Mutating an antibody Fv against a bacterial Se/S carrier-like protein

The target is a putative Se/S carrier protein-like domain-containing protein from bacteria: MPKNSVFLLFHTIHDVLRAEKIMKERSAAYELVPVPRNLSSDCGMAIRLDDDPKDIGHYLSGIQIAGRFSFDGANYKRLDP

The starting Fv, numbered sequentially along each chain, is: VH: QVQLVQSGAEVKKPGSSVKVSCKASGYTFDDGLISWVRQAPGQGLEWMGRIIPIADTANYAQKFQGRVTITADKSTSTAYMELSSLRSEDTAVYYCAREEKSDGGYFVIFYWGQGTTVTVSS VL: QSVLTQPPSASGTPGQRVTISCSGSSSNIGADDVNWYQQLPGTAPKLLIYDNNKRPRGVPDRFSGSKSGTSASLAISGLQSEDEADYYCAAMDLLLGSDVFGGGIKLTVL

In silico complex, binder last:
Amino acid sequence: MPKNSVFLLFHTIHDVLRAEKIMKERSAAYELVPVPRNLSSDCGMAIRLDDDPKDIGHYLSGIQIAGRFSFDGANYKRLDP
Amino acid sequence: QVQLVQSGAEVKKPGSSVKVSCKASGYTFDDGLISWVRQAPGQGLEWMGRIIPIADTANYAQKFQGRVTITADKSTSTAYMELSSLRSEDTAVYYCAREEKSDGGYFVIFYWGQGTTVTVSS
Amino acid sequence: QSVLTQPPSASGTPGQRVTISCSGSSSNIGADDVNWYQQLPGTAPKLLIYDNNKRPRGVPDRFSGSKSGTSASLAISGLQSEDEADYYCAAMDLLLGSDVFGGGIKLTVL
């Protein structure tokens, strides 16, 4: 069964923590994880999602997202912020 | 220097729970992560999960999801791993391990605790 | 069964160069860096190599690591009797969302 992971990258650890708090309050399915290699982030932490919710920009509208990437088991694709 | 000191050995019956502690010193507790890794007798290392103390959140390996709870107490710089519904196959040495950012900016396990032997027997 | 595959054992004589392999997949070694751990008998593991090929302070330069595609290698040159230990590769698996270890390889120094 194909499985994708989506990684949200942020500029600072504070932005990551703010994003995680919002997702936790909304009972969203996410994991706070160390940034995977081949992606770069100054803070070293990322948010992983099992699916790419189309309304992620709505969820996190007050937080600058440094990057959004999907991983298909072999390759990353950059997604729109 | 960085030091991780774990609680003592445990003997448990099947169906019970065990909670292992890991006291950290020599570094700022919130700057790193604590992983838990177990090793059954004569077997290899098996990653169980981690706690991210600054966020008070944990990641779990799928095999242990629902049976393991990993927590941290920032005021005492101590991480805990609790494994429930114990079976004989859970007999292992349980290690805590400190992850810190490398010069590449990615978290790596740099330091290990001494290990805690948990024996599950009828 | 370990997600990363290592041969169960290897051997060498003092002064030789030994190479220890680790095989994974595109979702782990192919997408992430490999760390290596040494475990001497009766002791906790110790970090030997991180980020594929970097040595932490105190690890001799006769230990080296490399990665190609979905496989990684640990090389030990100038083999010494104190190198007799178990060696584990490790990486994050990006689809499982977890760290994974190899099954370990027992290195015997003859």

Every structure and binding outcome here is predicted by computation, and none is measured.

1. Light D33G/M92Y ranks better than the starting design and becomes the incumbent. Light D33 gives up its salt bridge with target R37, while light Y92 rests against target P36, which the methionine only grazes. The backbones of light G30 and A31 gain hydrogen bonds to target N38 and Y76, respectively. Glycine may let this loop settle differently, but the pair alone cannot tell us which mutation helps.

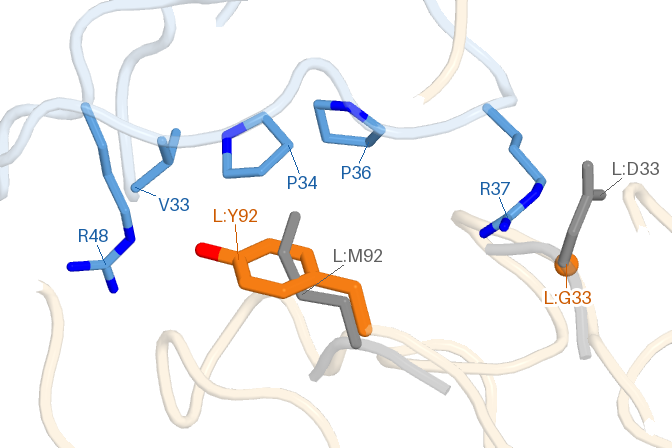
Light D33G/M92Y, with old side chains in gray, new ones in orange, and target V33, P34, P36, R37 and R48 in blue. Throughout, dashed lines are the polar contacts of just the one model drawn; the text follows the consensus of the predictions, so the two can differ.

2. Heavy S102D is expected to help, and it is carried forward. The serine, in CDR-H3, has no lasting contact with the target, whereas aspartate forms a salt bridge with target R37. That charge pairing is the likely reason for the gain, although neighbouring heavy K101 also picks up a hydrogen bond to the backbone of target C43.

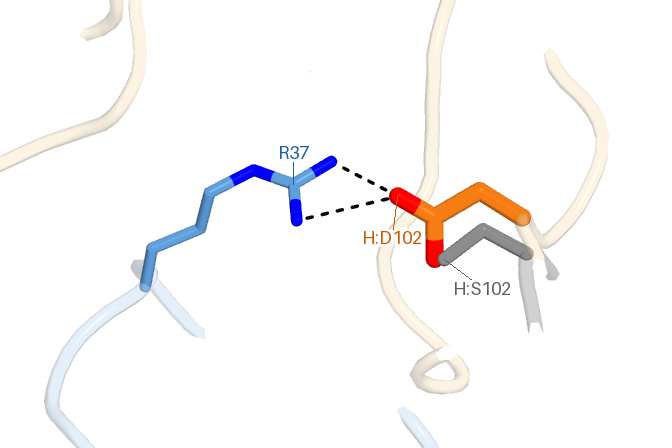
Heavy S102D beside target R37.

3. Heavy V108L ranks about level with the incumbent, which stays. Both valine and leucine only skim target R37 from this CDR-H3 position, so the extra carbon finds little to do. Elsewhere, light Y92 loses its contact with target P36 and heavy Y106 gains a hydrogen bond to the backbone of target R37.

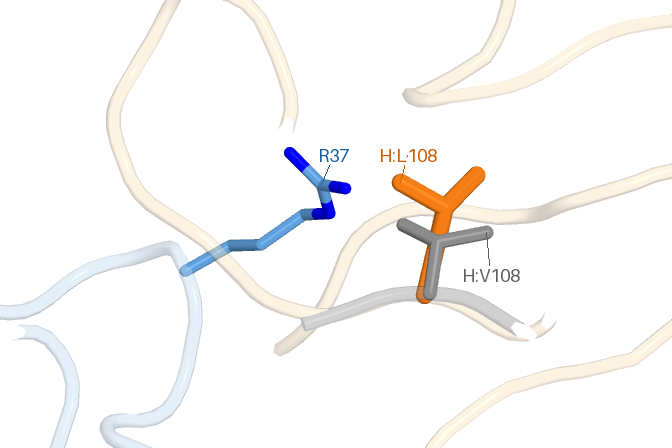
Heavy V108L beside target R37.

4. Heavy A55V/D102I ranks far lower. In CDR-H2, valine fits against target I13, L17 and L32, where alanine hardly reaches the surface. Isoleucine, however, cannot keep the salt bridge from heavy D102 to target R37. Losing that bridge plausibly outweighs the new hydrophobic contact, though the valine's own effect remains unknown.

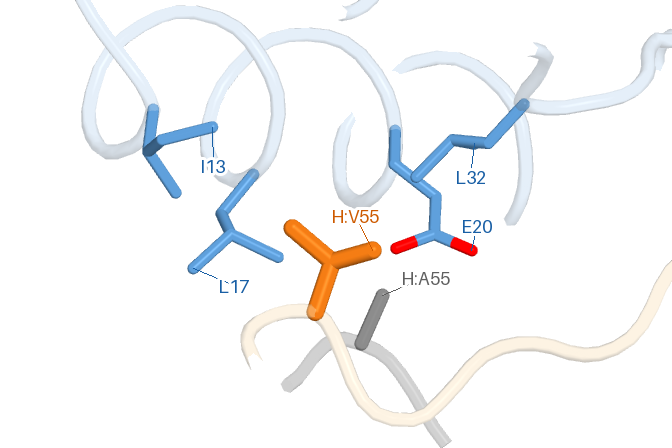
Heavy A55V with target I13, L17, E20 and L32.

5. Heavy K101M leaves the ranking essentially unchanged and is not kept. The CDR-H3 lysine donates a hydrogen bond to the backbone of target C43, while methionine merely brushes target C43 and G44. That hydrogen bond therefore seems to contribute little.

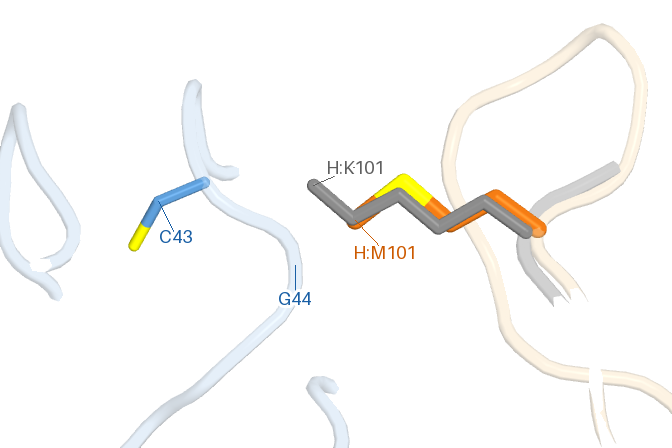
Heavy K101M with target C43 and G44.

6. Heavy I54V/Y106Q is expected to be a weaker binder. The CDR-H2 valine makes firmer contact with target I13 than isoleucine does. In CDR-H3, tyrosine lies along target V35, P36 and R37; glutamine hydrogen-bonds to the backbone of target R37 and L39 but no longer covers V35 and P36. This suggests that polar bonds do not replace the ring's broad surface, though the two mutations are not separated.

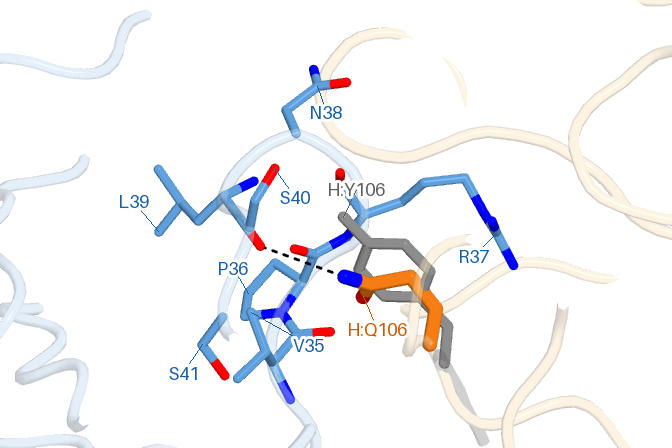
Heavy Y106Q along the target loop from V35 to S41.

7. Heavy D102Y/F107M ranks far worse. Tyrosine at heavy 102 loses the salt bridge to target R37 and finds no stable partner. Methionine at heavy 107 keeps the phenylalanine's contact with target P34 and adds a backbone hydrogen bond to R37, but lets go of target M45. Either loss could account for the drop.

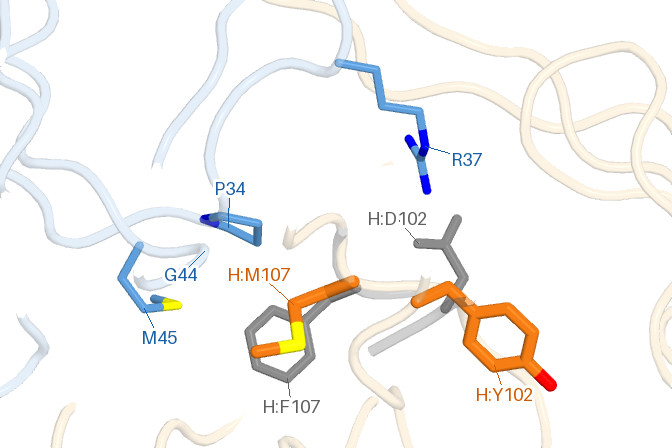
Heavy D102Y/F107M with target P34, R37, G44 and M45.

8. Heavy G105Q/F107T is expected to hurt badly. Where glycine only grazes target G44, glutamine hydrogen-bonds to the backbone of target P36, R37 and L39. Threonine bonds to target R37 but gives up the phenylalanine's packing against P34 and M45, and heavy Y106 shifts off target V35, P36 and R37. CDR-H3 appears to trade aromatic packing for hydrogen bonds, which often gain little because they replace bonds to water.

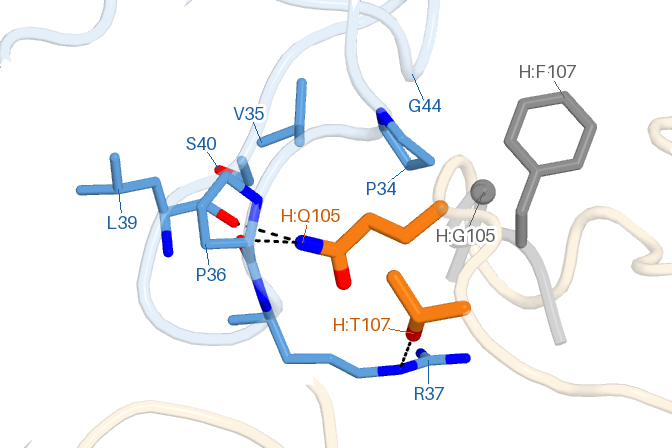
Heavy G105Q/F107T with target P34 to R37, L39, S40 and G44.

9. The candidate with heavy K101T/light G97D ranks far lower. In the incumbent, heavy K101 bonds to the backbone of target C43, and light G97 in CDR-L3 lies at the fringe of target E31 and R48. The mutant cannot be placed reliably on the target, so no new contacts explain the result. Since heavy 101 tolerates methionine, suspicion leans toward the aspartate near target E31, but threonine is not cleared.

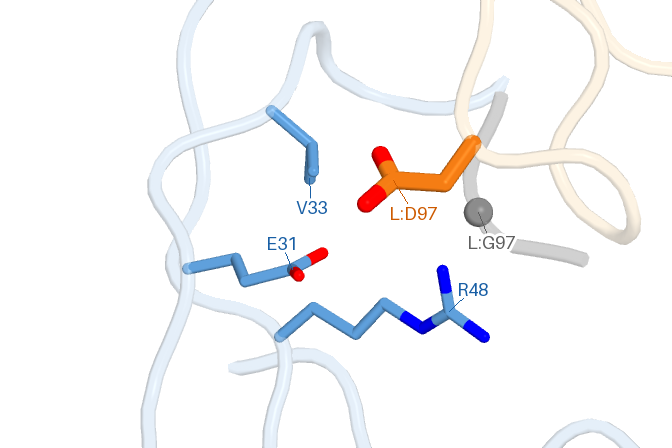
Light G97D with target E31, V33 and R48.

10. Light L94Y is expected to be a much weaker binder. The CDR-L3 leucine nestles among target F7, P36, F71 and Y76. Tyrosine keeps all but Y76 and adds a hydrogen bond to the backbone of target R37, while light D32 loses its hold on R37. The larger, more polar side chain probably fits this hydrophobic patch poorly and disturbs its neighbours.

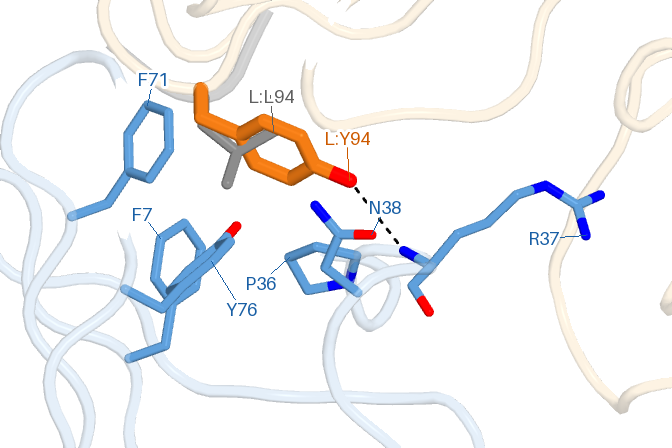
Light L94Y with target F7, P36, R37, N38, F71 and Y76.

11. Heavy Y106L/light S27N ranks far worse. Leucine still meets target V35 and R37, but lacks the tyrosine's contact with target P36 and its hydrogen bond to the L39 backbone. In CDR-L1, asparagine stays against target G73 but loses the serine's backbone hydrogen bond there and its contact with target F71. Both chains give up contacts, so neither mutation can take the blame alone.

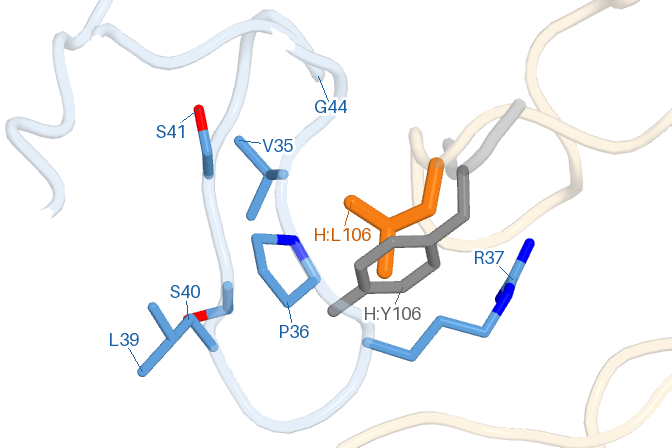
Heavy Y106L with target V35 to R37, L39 to S41, and G44.

12. Light G33D ranks lower. Restoring the starting aspartate in CDR-L1 restores its salt bridge to target R37, which glycine scarcely contacts, yet light D51 stops packing against R37 and light Y92 against target P36. This isolates glycine as the preferred residue in the incumbent. With heavy D102 and light D51 already near the arginine, another carboxylate may crowd the site.

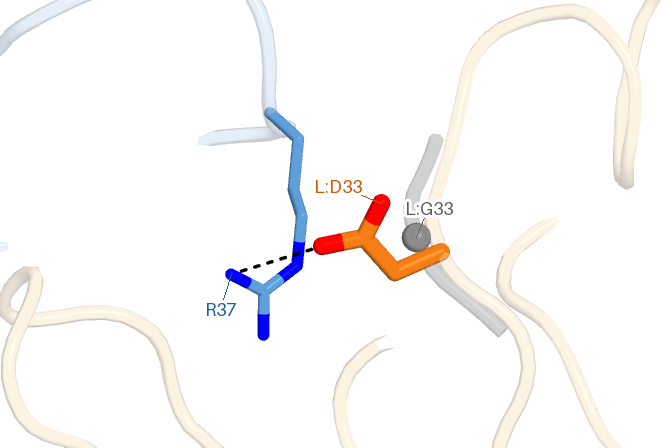
Light G33D beside target R37.

13. Heavy I52V/light Y92M is expected to be a stronger binder and becomes the incumbent. Valine keeps the isoleucine's contacts with target L32 and M45, while light 92 returns to methionine and releases target P36. Heavy L33 now meets target M45, heavy I54 meets target I13, and heavy T57 hydrogen-bonds to target E20. The smaller valine may let CDR-H2 and its surroundings sit closer, although the gain belongs to the pair.

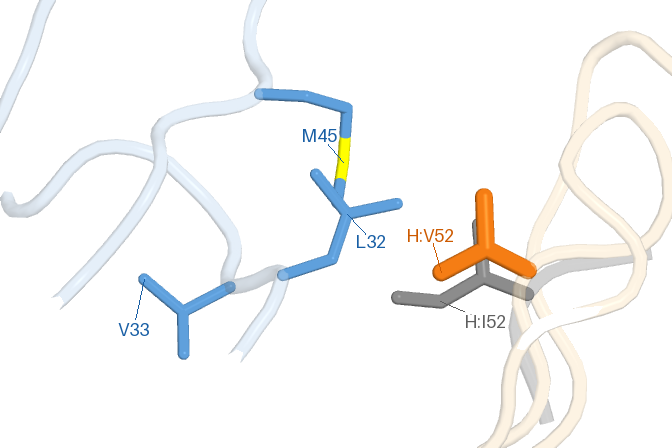
Heavy I52V with target L32, V33 and M45.

14. Heavy L33A makes no appreciable difference to the ranking, so leucine stays. Shortening this CDR-H1 side chain removes most of its contact with target M45, and light K54 is no longer close to the like charge of target R37. Either the leucine contact is dispensable or the two effects offset each other.

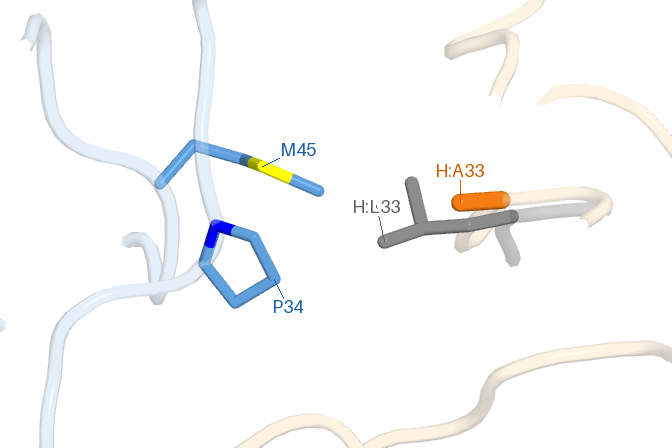
Heavy L33A with target P34 and M45.

15. Light L94F is expected to hurt. Phenylalanine keeps the leucine's contacts with target F7, P36 and F71, but loses target Y76 and the backbone hydrogen bond to target S5. Both aromatic replacements at this position lose Y76 and rank lower, which points to size or shape rather than the tyrosine hydroxyl alone.

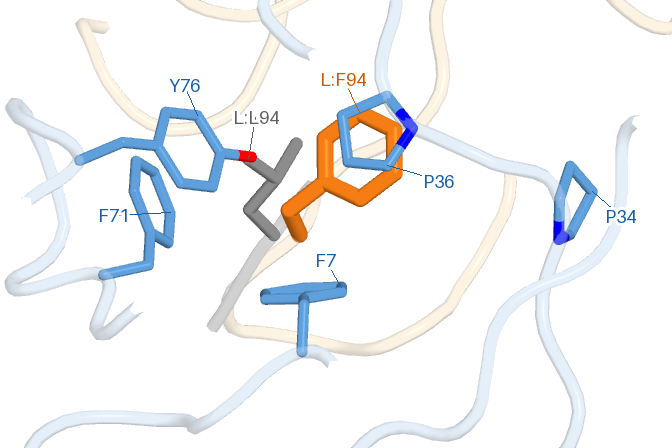
Light L94F with target F7, P34, P36, F71 and Y76.

16. Heavy Y106Q/V108E ranks far lower than the incumbent. Glutamate forms a salt bridge with target R37, which valine only skims. Glutamine keeps the hydrogen bond to the backbone of target L39, but loses the one to R37 and the tyrosine's cover of target V35 and P36. The missing ring is a likely cost, and additional negative charge around the arginine may be another.

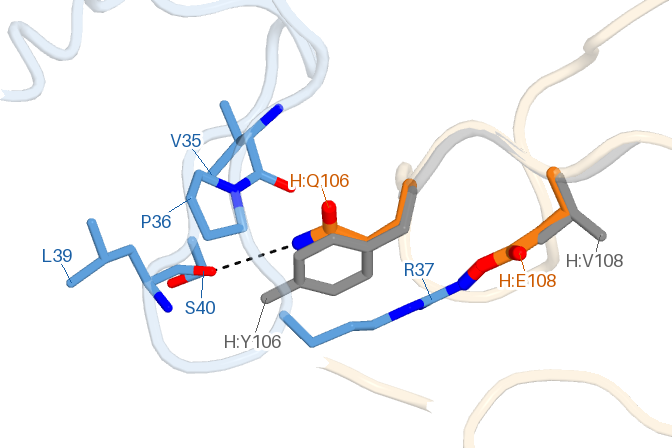
Heavy Y106Q/V108E with target V35, P36, R37, L39 and S40.

The best design overall is candidate 13, which ranks far better than the start and has a confidently predicted interface. It carries heavy I52V/S102D and light D33G, with light 92 back at its original methionine.

Its sequence is: VH: QVQLVQSGAEVKKPGSSVKVSCKASGYTFDDGLISWVRQAPGQGLEWMGRIVPIADTANYAQKFQGRVTITADKSTSTAYMELSSLRSEDTAVYYCAREEKDDGGYFVIFYWGQGTTVTVSS VL: QSVLTQPPSASGTPGQRVTISCSGSSSNIGADGVNWYQQLPGTAPKLLIYDNNKRPRGVPDRFSGSKSGTSASLAISGLQSEDEADYYCAAMDLLLGSDVFGGGIKLTVL

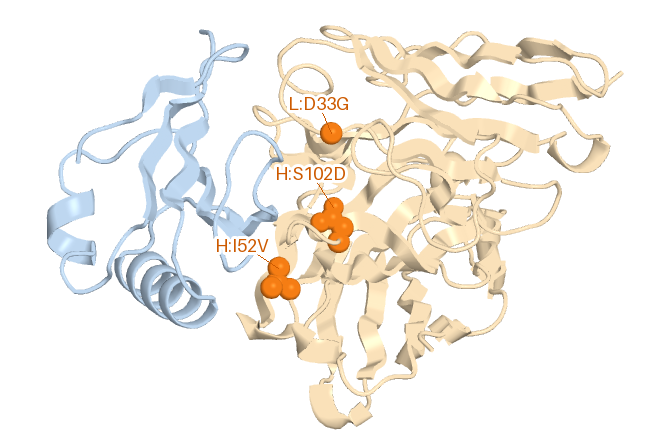
The whole final complex, with the target in pale blue, the binder in pale orange, and the side chains that differ from the start as orange spheres.

So what does this target want from a binder? Around target R37, the predictions favor well-placed negative charge: aspartate at heavy 102, alongside the existing salt bridge from light D51, with glycine at light 33. Candidates that add an acid at light 33 or heavy 108 rank lower despite forming a salt bridge, although only light 33 is tested alone.

Over target P34 to R37 and M45, the predictions favor the aromatic pair of heavy Y106 and F107. Every candidate replacing either ranks lower, always in company with another mutation. Against target F7, P36, F71 and Y76, they favor leucine at light 94 over a larger ring. The best design also keeps a compact hydrophobic valine at heavy 52 against target L32 and M45, and a small serine at light 27 beside target G73.

Heavy L33A, K101M and V108L are each tolerated without benefit. What the predictions disfavor is trading aromatic packing for extra hydrogen bonds, putting an aromatic ring at light 94, and piling further acids around target R37.